The target is BA_3063, a bacterial protein of the UPF0178 family. Its binding site spans several helices and nearby loops, with a cluster of aspartates, a nonpolar patch and two tyrosines.

Target sequence: MKIYVDADACPVKDVIIFEATKAEIPVILVTSFSHYSNAEQPKGVETIYVDSGADAADYRIMQLAQKEDLIVTQDYGLASLALAKGCIVLHHKGYKYTNENIEQLLQTRYLSAMVRKSGKRTKGPKPFTAEDKEKFRALFKSMIAL

The starting design is a helical minibinder of 76 residues: QRSREIRRRLIKKFMKLLRLLEEGAASADFIETFNSLKALAEKVVGDDGSSPPLPRFARRILRMAERLYDEHRRRQ

Predicted complex (target, then binder):
Amino acid sequence: MKIYVDADACPVKDVIIFEATKAEIPVILVTSFSHYSNAEQPKGVETIYVDSGADAADYRIMQLAQKEDLIVTQDYGLASLALAKGCIVLHHKGYKYTNENIEQLLQTRYLSAMVRKSGKRTKGPKPFTAEDKEKFRALFKSMIAL
Amino acid sequence: QRSREIRRRLIKKFMKLLRLLEEGAASADFIETFNSLKALAEKVVGDDGSSPPLPRFARRILRMAERLYDEHRRRQ
């Protein structure tokens, strides 16, 4: 198992790195060059930089990820592709993408976008909370222990 | 329902491209699969009756498939 992280907007990188390093599972952080950092990474953590072109991170993740690898992303499009490859796919808010829920998640996002264009308010994205982070930690630990 | 089925077909064709590239399959099989994906994606993008998330997804998959096609050419 390797863990691929769509890292540009991932608020749980610290949790992923700590728990995966403890379990001796490789972590690959995929990010654009606009987020370049000289920071040292722990043993078993690698950063792959991609261009800022559309879908560059998604393409790189899909090229590298294998069946039963773990992917962390908030992007439902990437999640759909990764599920089809047989990956475990997690959202940073502590839920697993499944073939059963992906269509409903996509539809909900579409309907919310339509309501905003009409001038009606919807619930925007909820702030990321400490409770969300702990939900992710528990889920992530259970997935890497398999 | 129709959007779900088309999305599933696009994903299936994309997964086949990935597999053919990894296996080093014959160039004809790769190109045939790519052209099939491209045709479906372009039909979806040109269809004003499609639900808006579907054309966006189709454009995304086609761009990613084009990256795979470029990789395939480099391996020739």

Every structure here is computed, and every outcome is inferred from those models rather than measured. The binder meets the target with its first and third helices. Each trial makes one or two replacements in the parent, meaning the best design so far.

## Trial 1: R60N and E71I

What happens when helix 3 gives up two charges through R60N and E71I? The binder's Arg60 forms salt bridges with target Asp55, Asp58 and Asp75, while its Glu71 only grazes target Tyr59 and Gln63.

The predicted loss is large, and the parent stays. The variant cannot be placed reliably on the target, so its contacts are unknown. Leaving three aspartates without their positive partner is a likely cause, though the two replacements cannot be separated.

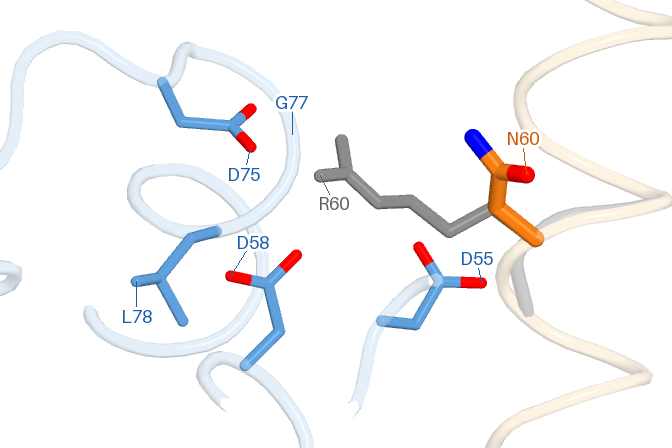
R60N overlaid on the parent's pose near target Asp55, Asp58 and Asp75, with the old side chain gray, the new one orange and target residues blue. In every panel, a dashed line is a polar contact in that particular model; only those that persist from model to model count as bonds in the text.

## Trial 2: M15K and P53I

How does the binder fare with M15K and P53I? Met15 in helix 1 rests against target Met62, Leu81 and Ala84, and Pro53 in helix 3 lies against target Tyr110.

This variant is expected to be a much weaker binder and is dropped. No dependable binding geometry emerges. A charged lysine is plausibly a poor match for the nonpolar patch, but the isoleucine may also contribute.

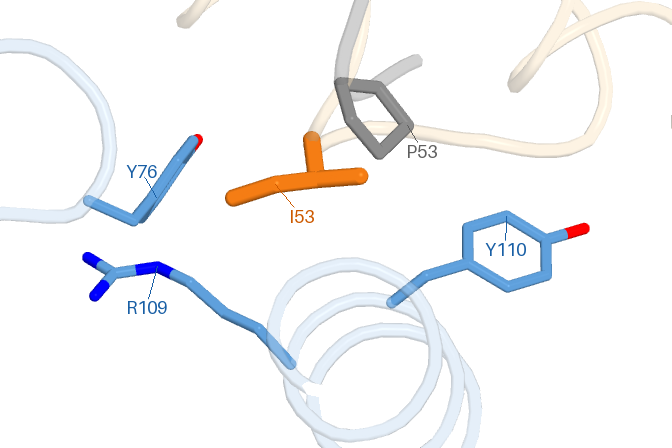
P53I beside target Tyr76, Arg109 and Tyr110.

## Trial 3: E71D

Does it matter if E71D shortens an acidic side chain in helix 3 by one carbon? The binder's Glu71 makes only glancing contact with target Tyr59 and Gln63.

The modelled interface improves, and this design becomes the parent. Asp71 hydrogen-bonds to both target residues and packs against the tyrosine. Elsewhere, binder Leu18 gains contact with target Lys85, and binder Phe57 with target Ser80. The shorter, less flexible side chain probably holds its carboxylate where both hydrogen bonds can form.

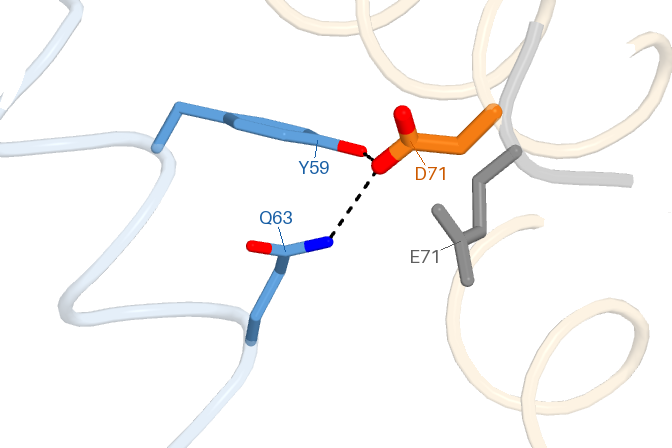
E71D with target Tyr59 and Gln63.

## Trial 4: F14M

What comes of F14M, which exchanges a ring in helix 1 for a flexible chain? The binder's Phe14 leans on target Leu81.

The replacement is predicted to destabilize the complex and is not kept. Met14 still reaches that leucine, but binder Leu18 and Glu22 lose their packing and salt bridge, respectively, with target Lys85. Binder Arg60 also parts from target Gly77. The rigid ring may help seat the helices in a way that methionine cannot.

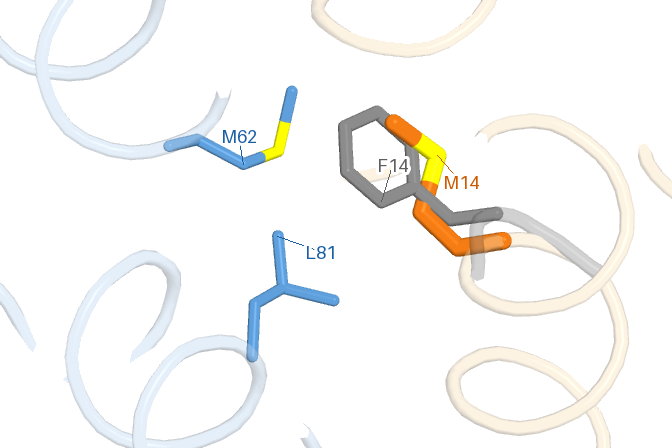
F14M next to target Met62 and Leu81.

## Trial 5: I6L

Is the complex sensitive to I6L? The binder's Ile6, in helix 1, has no lasting contact with the target.

Predicted binding is essentially unchanged, so the parent stands. Leu6 does not engage the target either, which probably explains why moving the side chain's branch point matters so little.

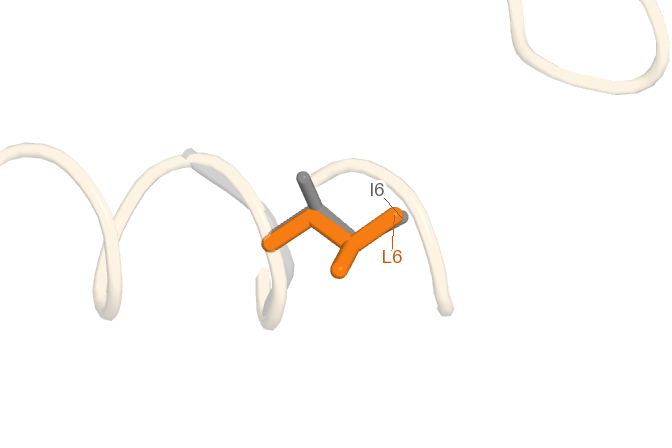
I6L, with no target residue near enough to show.

## Trial 6: P53V

What does P53V do in helix 3, where the binder's proline ring meets target Tyr110?

The modelled interface holds about level, and the proline stays. Val53 keeps the tyrosine contact, although binder Met64 loses touch with target Asp55. A compact side chain seems sufficient here. This makes M15K the stronger suspect in trial 2, without clearing the larger isoleucine.

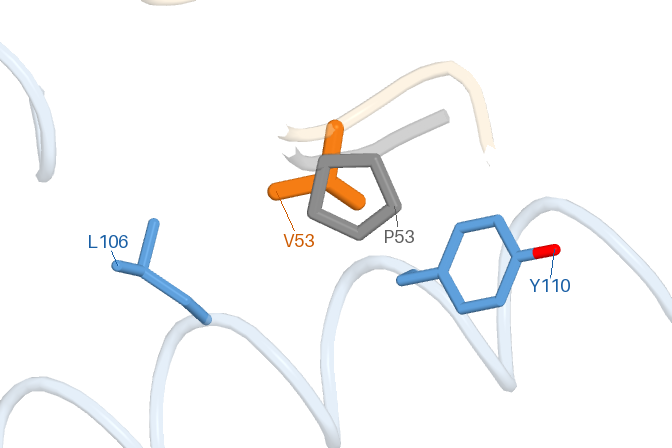
P53V near target Leu106 and Tyr110.

## Trial 7: L68A

What follows when L68A trims a helix 3 side chain to a methyl group? The binder's Leu68 sits against target Tyr59.

The result is a predicted gain, and L68A is carried forward. Ala68 still touches the tyrosine, and binder Arg63 now reaches target Ala54. In helix 1, Met15 loses target Ala84, while Leu18 and Glu22 lose target Lys85. Less bulk may let helix 3 settle more comfortably, outweighing those losses. The same Lys85 contacts vanish in trial 4, so they alone are unlikely to explain that outcome.

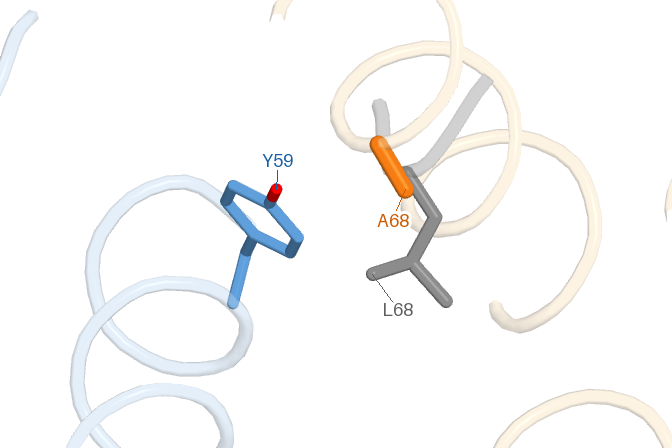
L68A against target Tyr59.

## Trial 8: R60K and R67Y

How do R60K and R67Y act together in helix 3? The binder's Arg60 pairs with target Asp55, Asp58 and Asp75 and touches Gly77. Its Arg67 forms a salt bridge with target Asp51, hydrogen-bonds to the backbone of Ala54, and lies against Ala56 and Tyr59.

This design is expected to be a stronger binder and takes over as parent. Lys60 keeps all three salt bridges and packs against target Asp55, Asp58, Gly77 and Leu78. Tyr67 gives up the Asp51 bridge but preserves the other contacts, and binder Phe57 gains target Leu81. Lysine may fit the acidic cluster more snugly, and tyrosine offers a flat surface along with hydrogen bonding. Either replacement, or both, could be responsible.

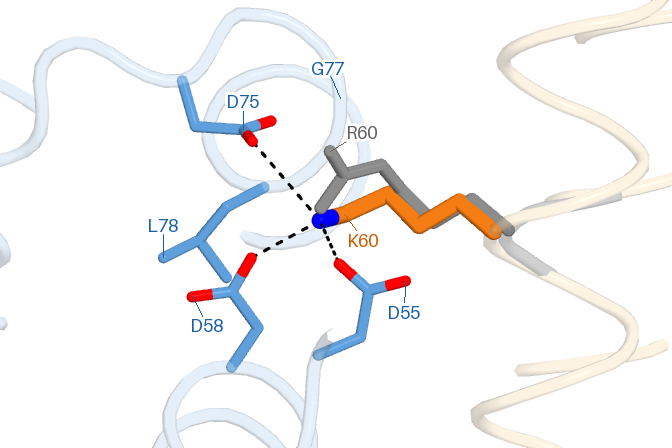
R60K among target Asp55, Asp58, Asp75, Gly77 and Leu78.

## Trial 9: I11Y and R56H

What is the effect of pairing I11Y with R56H? Ile11 in helix 1 contacts target Ser80 and Leu81, while Arg56 in helix 3 sits near another positive charge, target Arg109.

The modelled interface deteriorates, and neither replacement is kept. His56 only brushes that arginine. Tyr11 packs against target Leu81 and Ala84 and hydrogen-bonds to the backbone of Ala84 and Lys85. Binder Leu18 and Tyr67 add contacts, but Arg7, Phe14 and Met15 lose target Leu106, Leu81 and Met62, respectively. The bulky tyrosine may disturb helix 1 by more than its hydrogen bonds repay, though the histidine's part is unresolved.

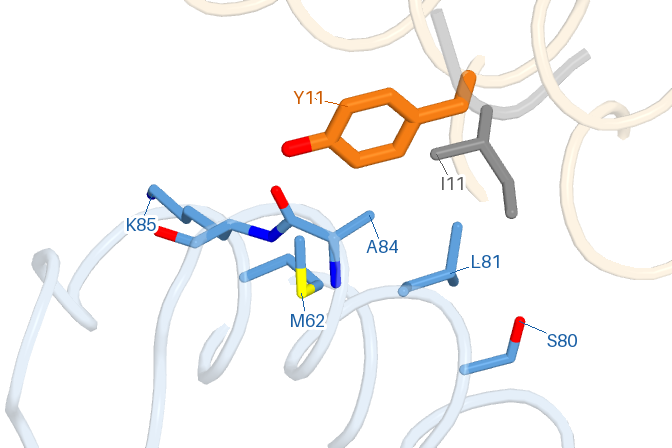
I11Y with target Met62, Ser80, Leu81, Ala84 and Lys85.

## Trial 10: P53T

Does a hydroxyl group make a difference where binder Pro53 meets target Tyr110? P53T puts one there.

Neither a gain nor a loss is predicted, and the parent remains. Thr53 rests on the tyrosine just as proline and valine do, suggesting that this contact accepts several small side chains.

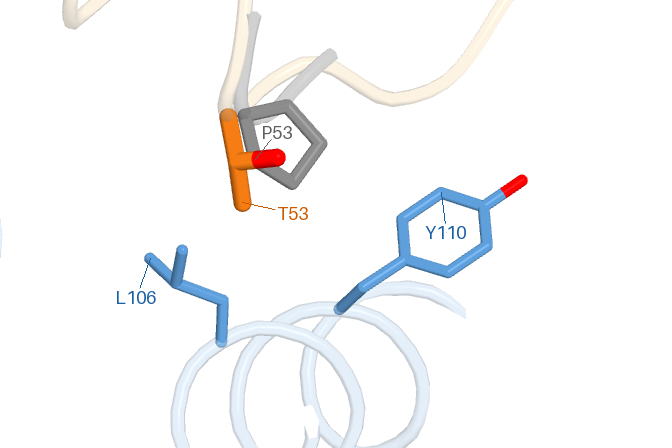
P53T beside target Leu106 and Tyr110.

## Trial 11: P55R

What if P55R adds a positive charge to helix 3? The binder's Pro55 has no consistent partner on the target.

Expected binding stays about the same, so the replacement is left behind. Arg55 finds no partner either. Binder Leu18 picks up target Tyr59, binder Tyr67 picks up target Asp55, and binder Arg56 is no longer close to target Arg109. These adjustments apparently amount to little.

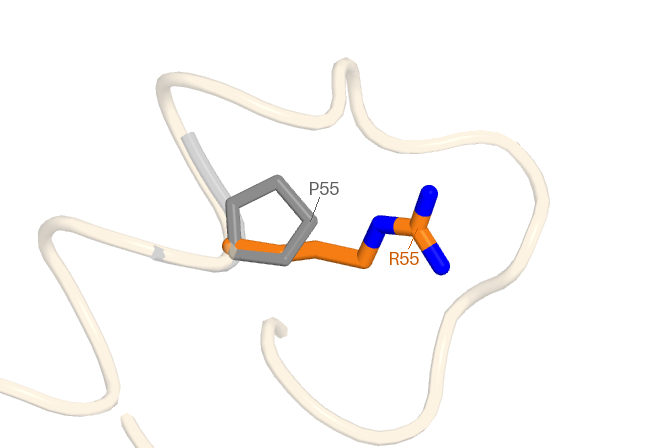
P55R, with no target residue within drawing range.

## Trial 12: I11M

How does the unbranched side chain introduced by I11M compare with binder Ile11, which lies against target Ser80 and Leu81?

The two are predicted to bind about equally, and isoleucine stays. Met11 holds both contacts, while binder Leu18 and Tyr67 again reach target Tyr59 and Asp55. A medium-sized nonpolar residue seems to serve here, branched or not.

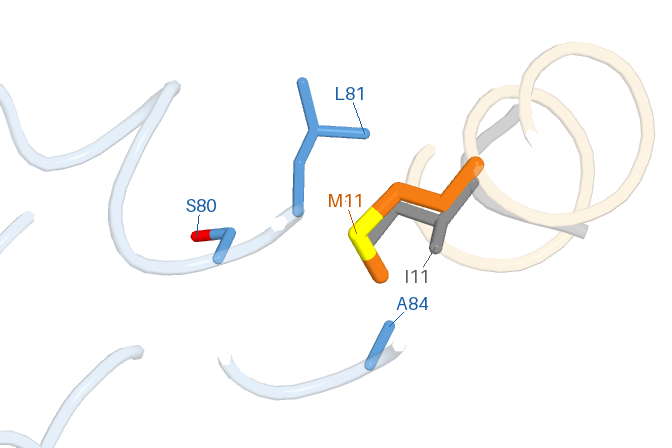
I11M near target Ser80, Leu81 and Ala84.

## Trial 13: M64W

What happens when M64W brings a large ring to the middle of the interface? Met64 in helix 3 nestles among target Asp58, Tyr59, Met62 and Leu81.

The replacement is predicted to destabilize the complex severely and is discarded. Trp64 retains those partners, adds target Leu78 and hydrogen-bonds to the backbone of target Asp55. However, binder Met15, Phe57 and Lys60 lose target Met62, Leu81 and Leu78, respectively, even as binder Phe14 gains target Tyr59. Tryptophan probably makes its extra contacts by crowding out its neighbours.

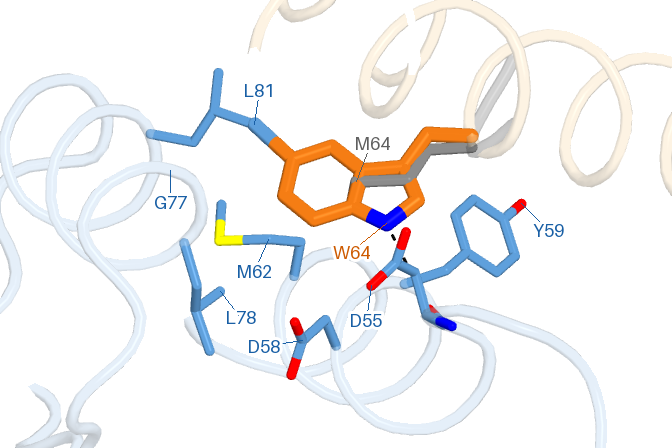
M64W amid target Asp55, Asp58, Tyr59, Met62, Leu78 and Leu81.

## Trial 14: L62R

Does L62R, a switch from nonpolar to charged in helix 3, affect the complex? The binder's Leu62 makes no persistent target contact.

The prediction hardly moves, leaving the parent in place. Arg62 also stays off the target, though binder Tyr67 gains contact with target Asp55. The new charge presumably lies too far from the site to matter.

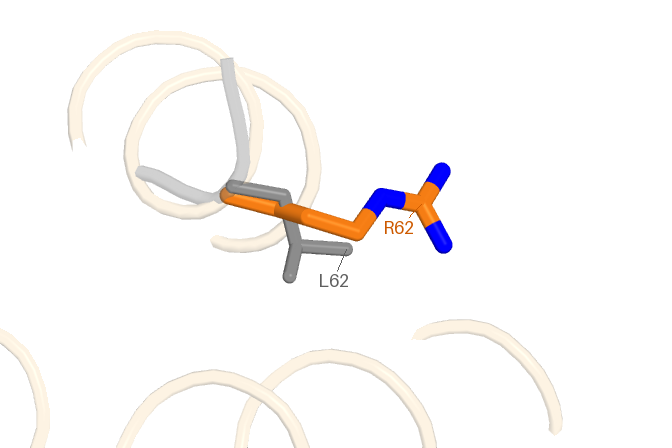
L62R, with no target residue close enough to appear.

## Trial 15: G46A

What does an extra methyl group from G46A do in helix 2? The binder's Gly46 has no regular contact with the target.

The modelled interface is much as before, and glycine is retained. Ala46 likewise makes no stable contact. Alanine generally favors helices more than glycine does, but no benefit shows in predicted binding.

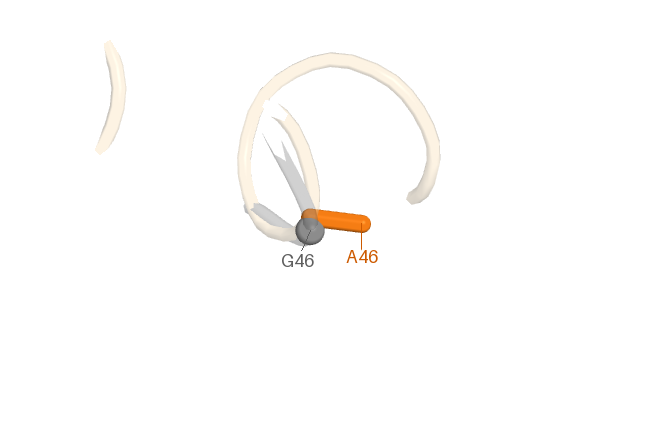
G46A, with no target residue nearby to draw.

## Trial 16: G46A and H72F

And if G46A is combined with H72F in helix 3? Neither Gly46 nor His72 of the binder steadily touches the target.

Predicted binding is on a par with the parent's, and the pair is not adopted. Ala46 and Phe72 both remain outside the interface, so the new nonpolar ring probably has no target surface to cover.

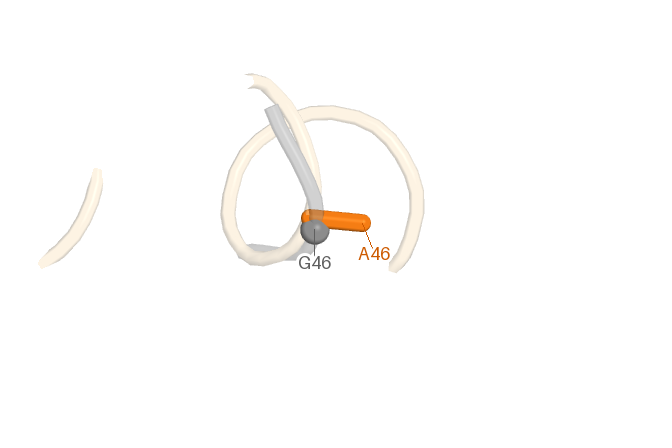
G46A in the double variant, with no target residue close enough to show.

## Trial 17: M64R

How does the site respond when M64R places another positive charge near the target's aspartates? The binder's Met64 contacts target Asp58, Tyr59, Met62 and Leu81.

A large predicted loss follows, and the parent is kept. The binder shifts on the target, with Arg64 forming salt bridges to target Asp55, Asp58 and Asp75 and touching Gly77 and Leu81, but leaving Tyr59 and Met62. Binder Ile11, Phe57 and Lys60 lose their packing against target Ser80, Leu81 and Asp55, respectively. The arginine likely competes for aspartates that Lys60 already serves, while abandoning part of methionine's nonpolar seat.

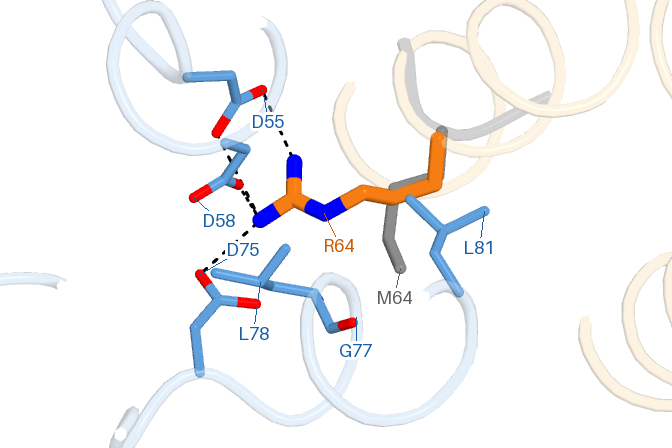
M64R with the parent overlaid on the new pose, near target Asp55, Asp58, Asp75, Gly77 and Leu81.

## The final design

The best design is the one from trial 8, carrying R60K, R67Y, L68A and E71D. It is expected to be a much stronger binder than the starting design, and its interface is predicted with confidence.

Final sequence: QRSREIRRRLIKKFMKLLRLLEEGAASADFIETFNSLKALAEKVVGDDGSSPPLPRFARKILRMAEYAYDDHRRRQ

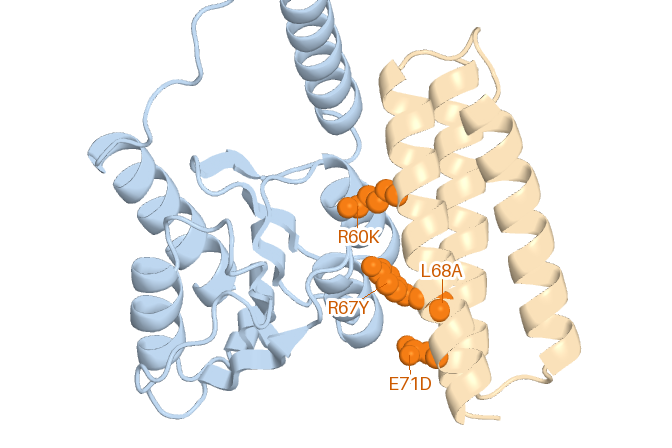
The final complex, with the target pale blue, the binder pale orange and side chains that differ from the start as orange spheres.

## What this target wants

The predictions favor a nonpolar centre with a positive charge beside it. Binder Ile11, Phe14, Met15, Leu18, Phe57, Ile61 and Met64 cover the patch around target Met62 and Leu81. Position 64 does best with methionine among the residues tried, position 14 prefers phenylalanine to methionine, and position 11 accepts isoleucine or methionine. Next to them, binder position 60 appears to need a positive side chain for target Asp55, Asp58 and Asp75.

Around target Tyr59, the models favor short side chains: alanine at binder position 68 and a hydrogen-bonding aspartate at 71. Binder Tyr67 fits here too, although its predicted benefit is seen only together with Lys60. At target Tyr110, binder position 53 can be proline, valine or threonine.

The predictions argue against tryptophan or arginine at binder position 64, even though each forms new polar contacts. Less certainly, because the replacements come in pairs, they also disfavor a neutral residue at 60, a charge at 15 and a bulky ring at 11. The replacements tried away from the interface, at binder positions 6, 46, 55, 62 and 72, leave predicted binding about where it is.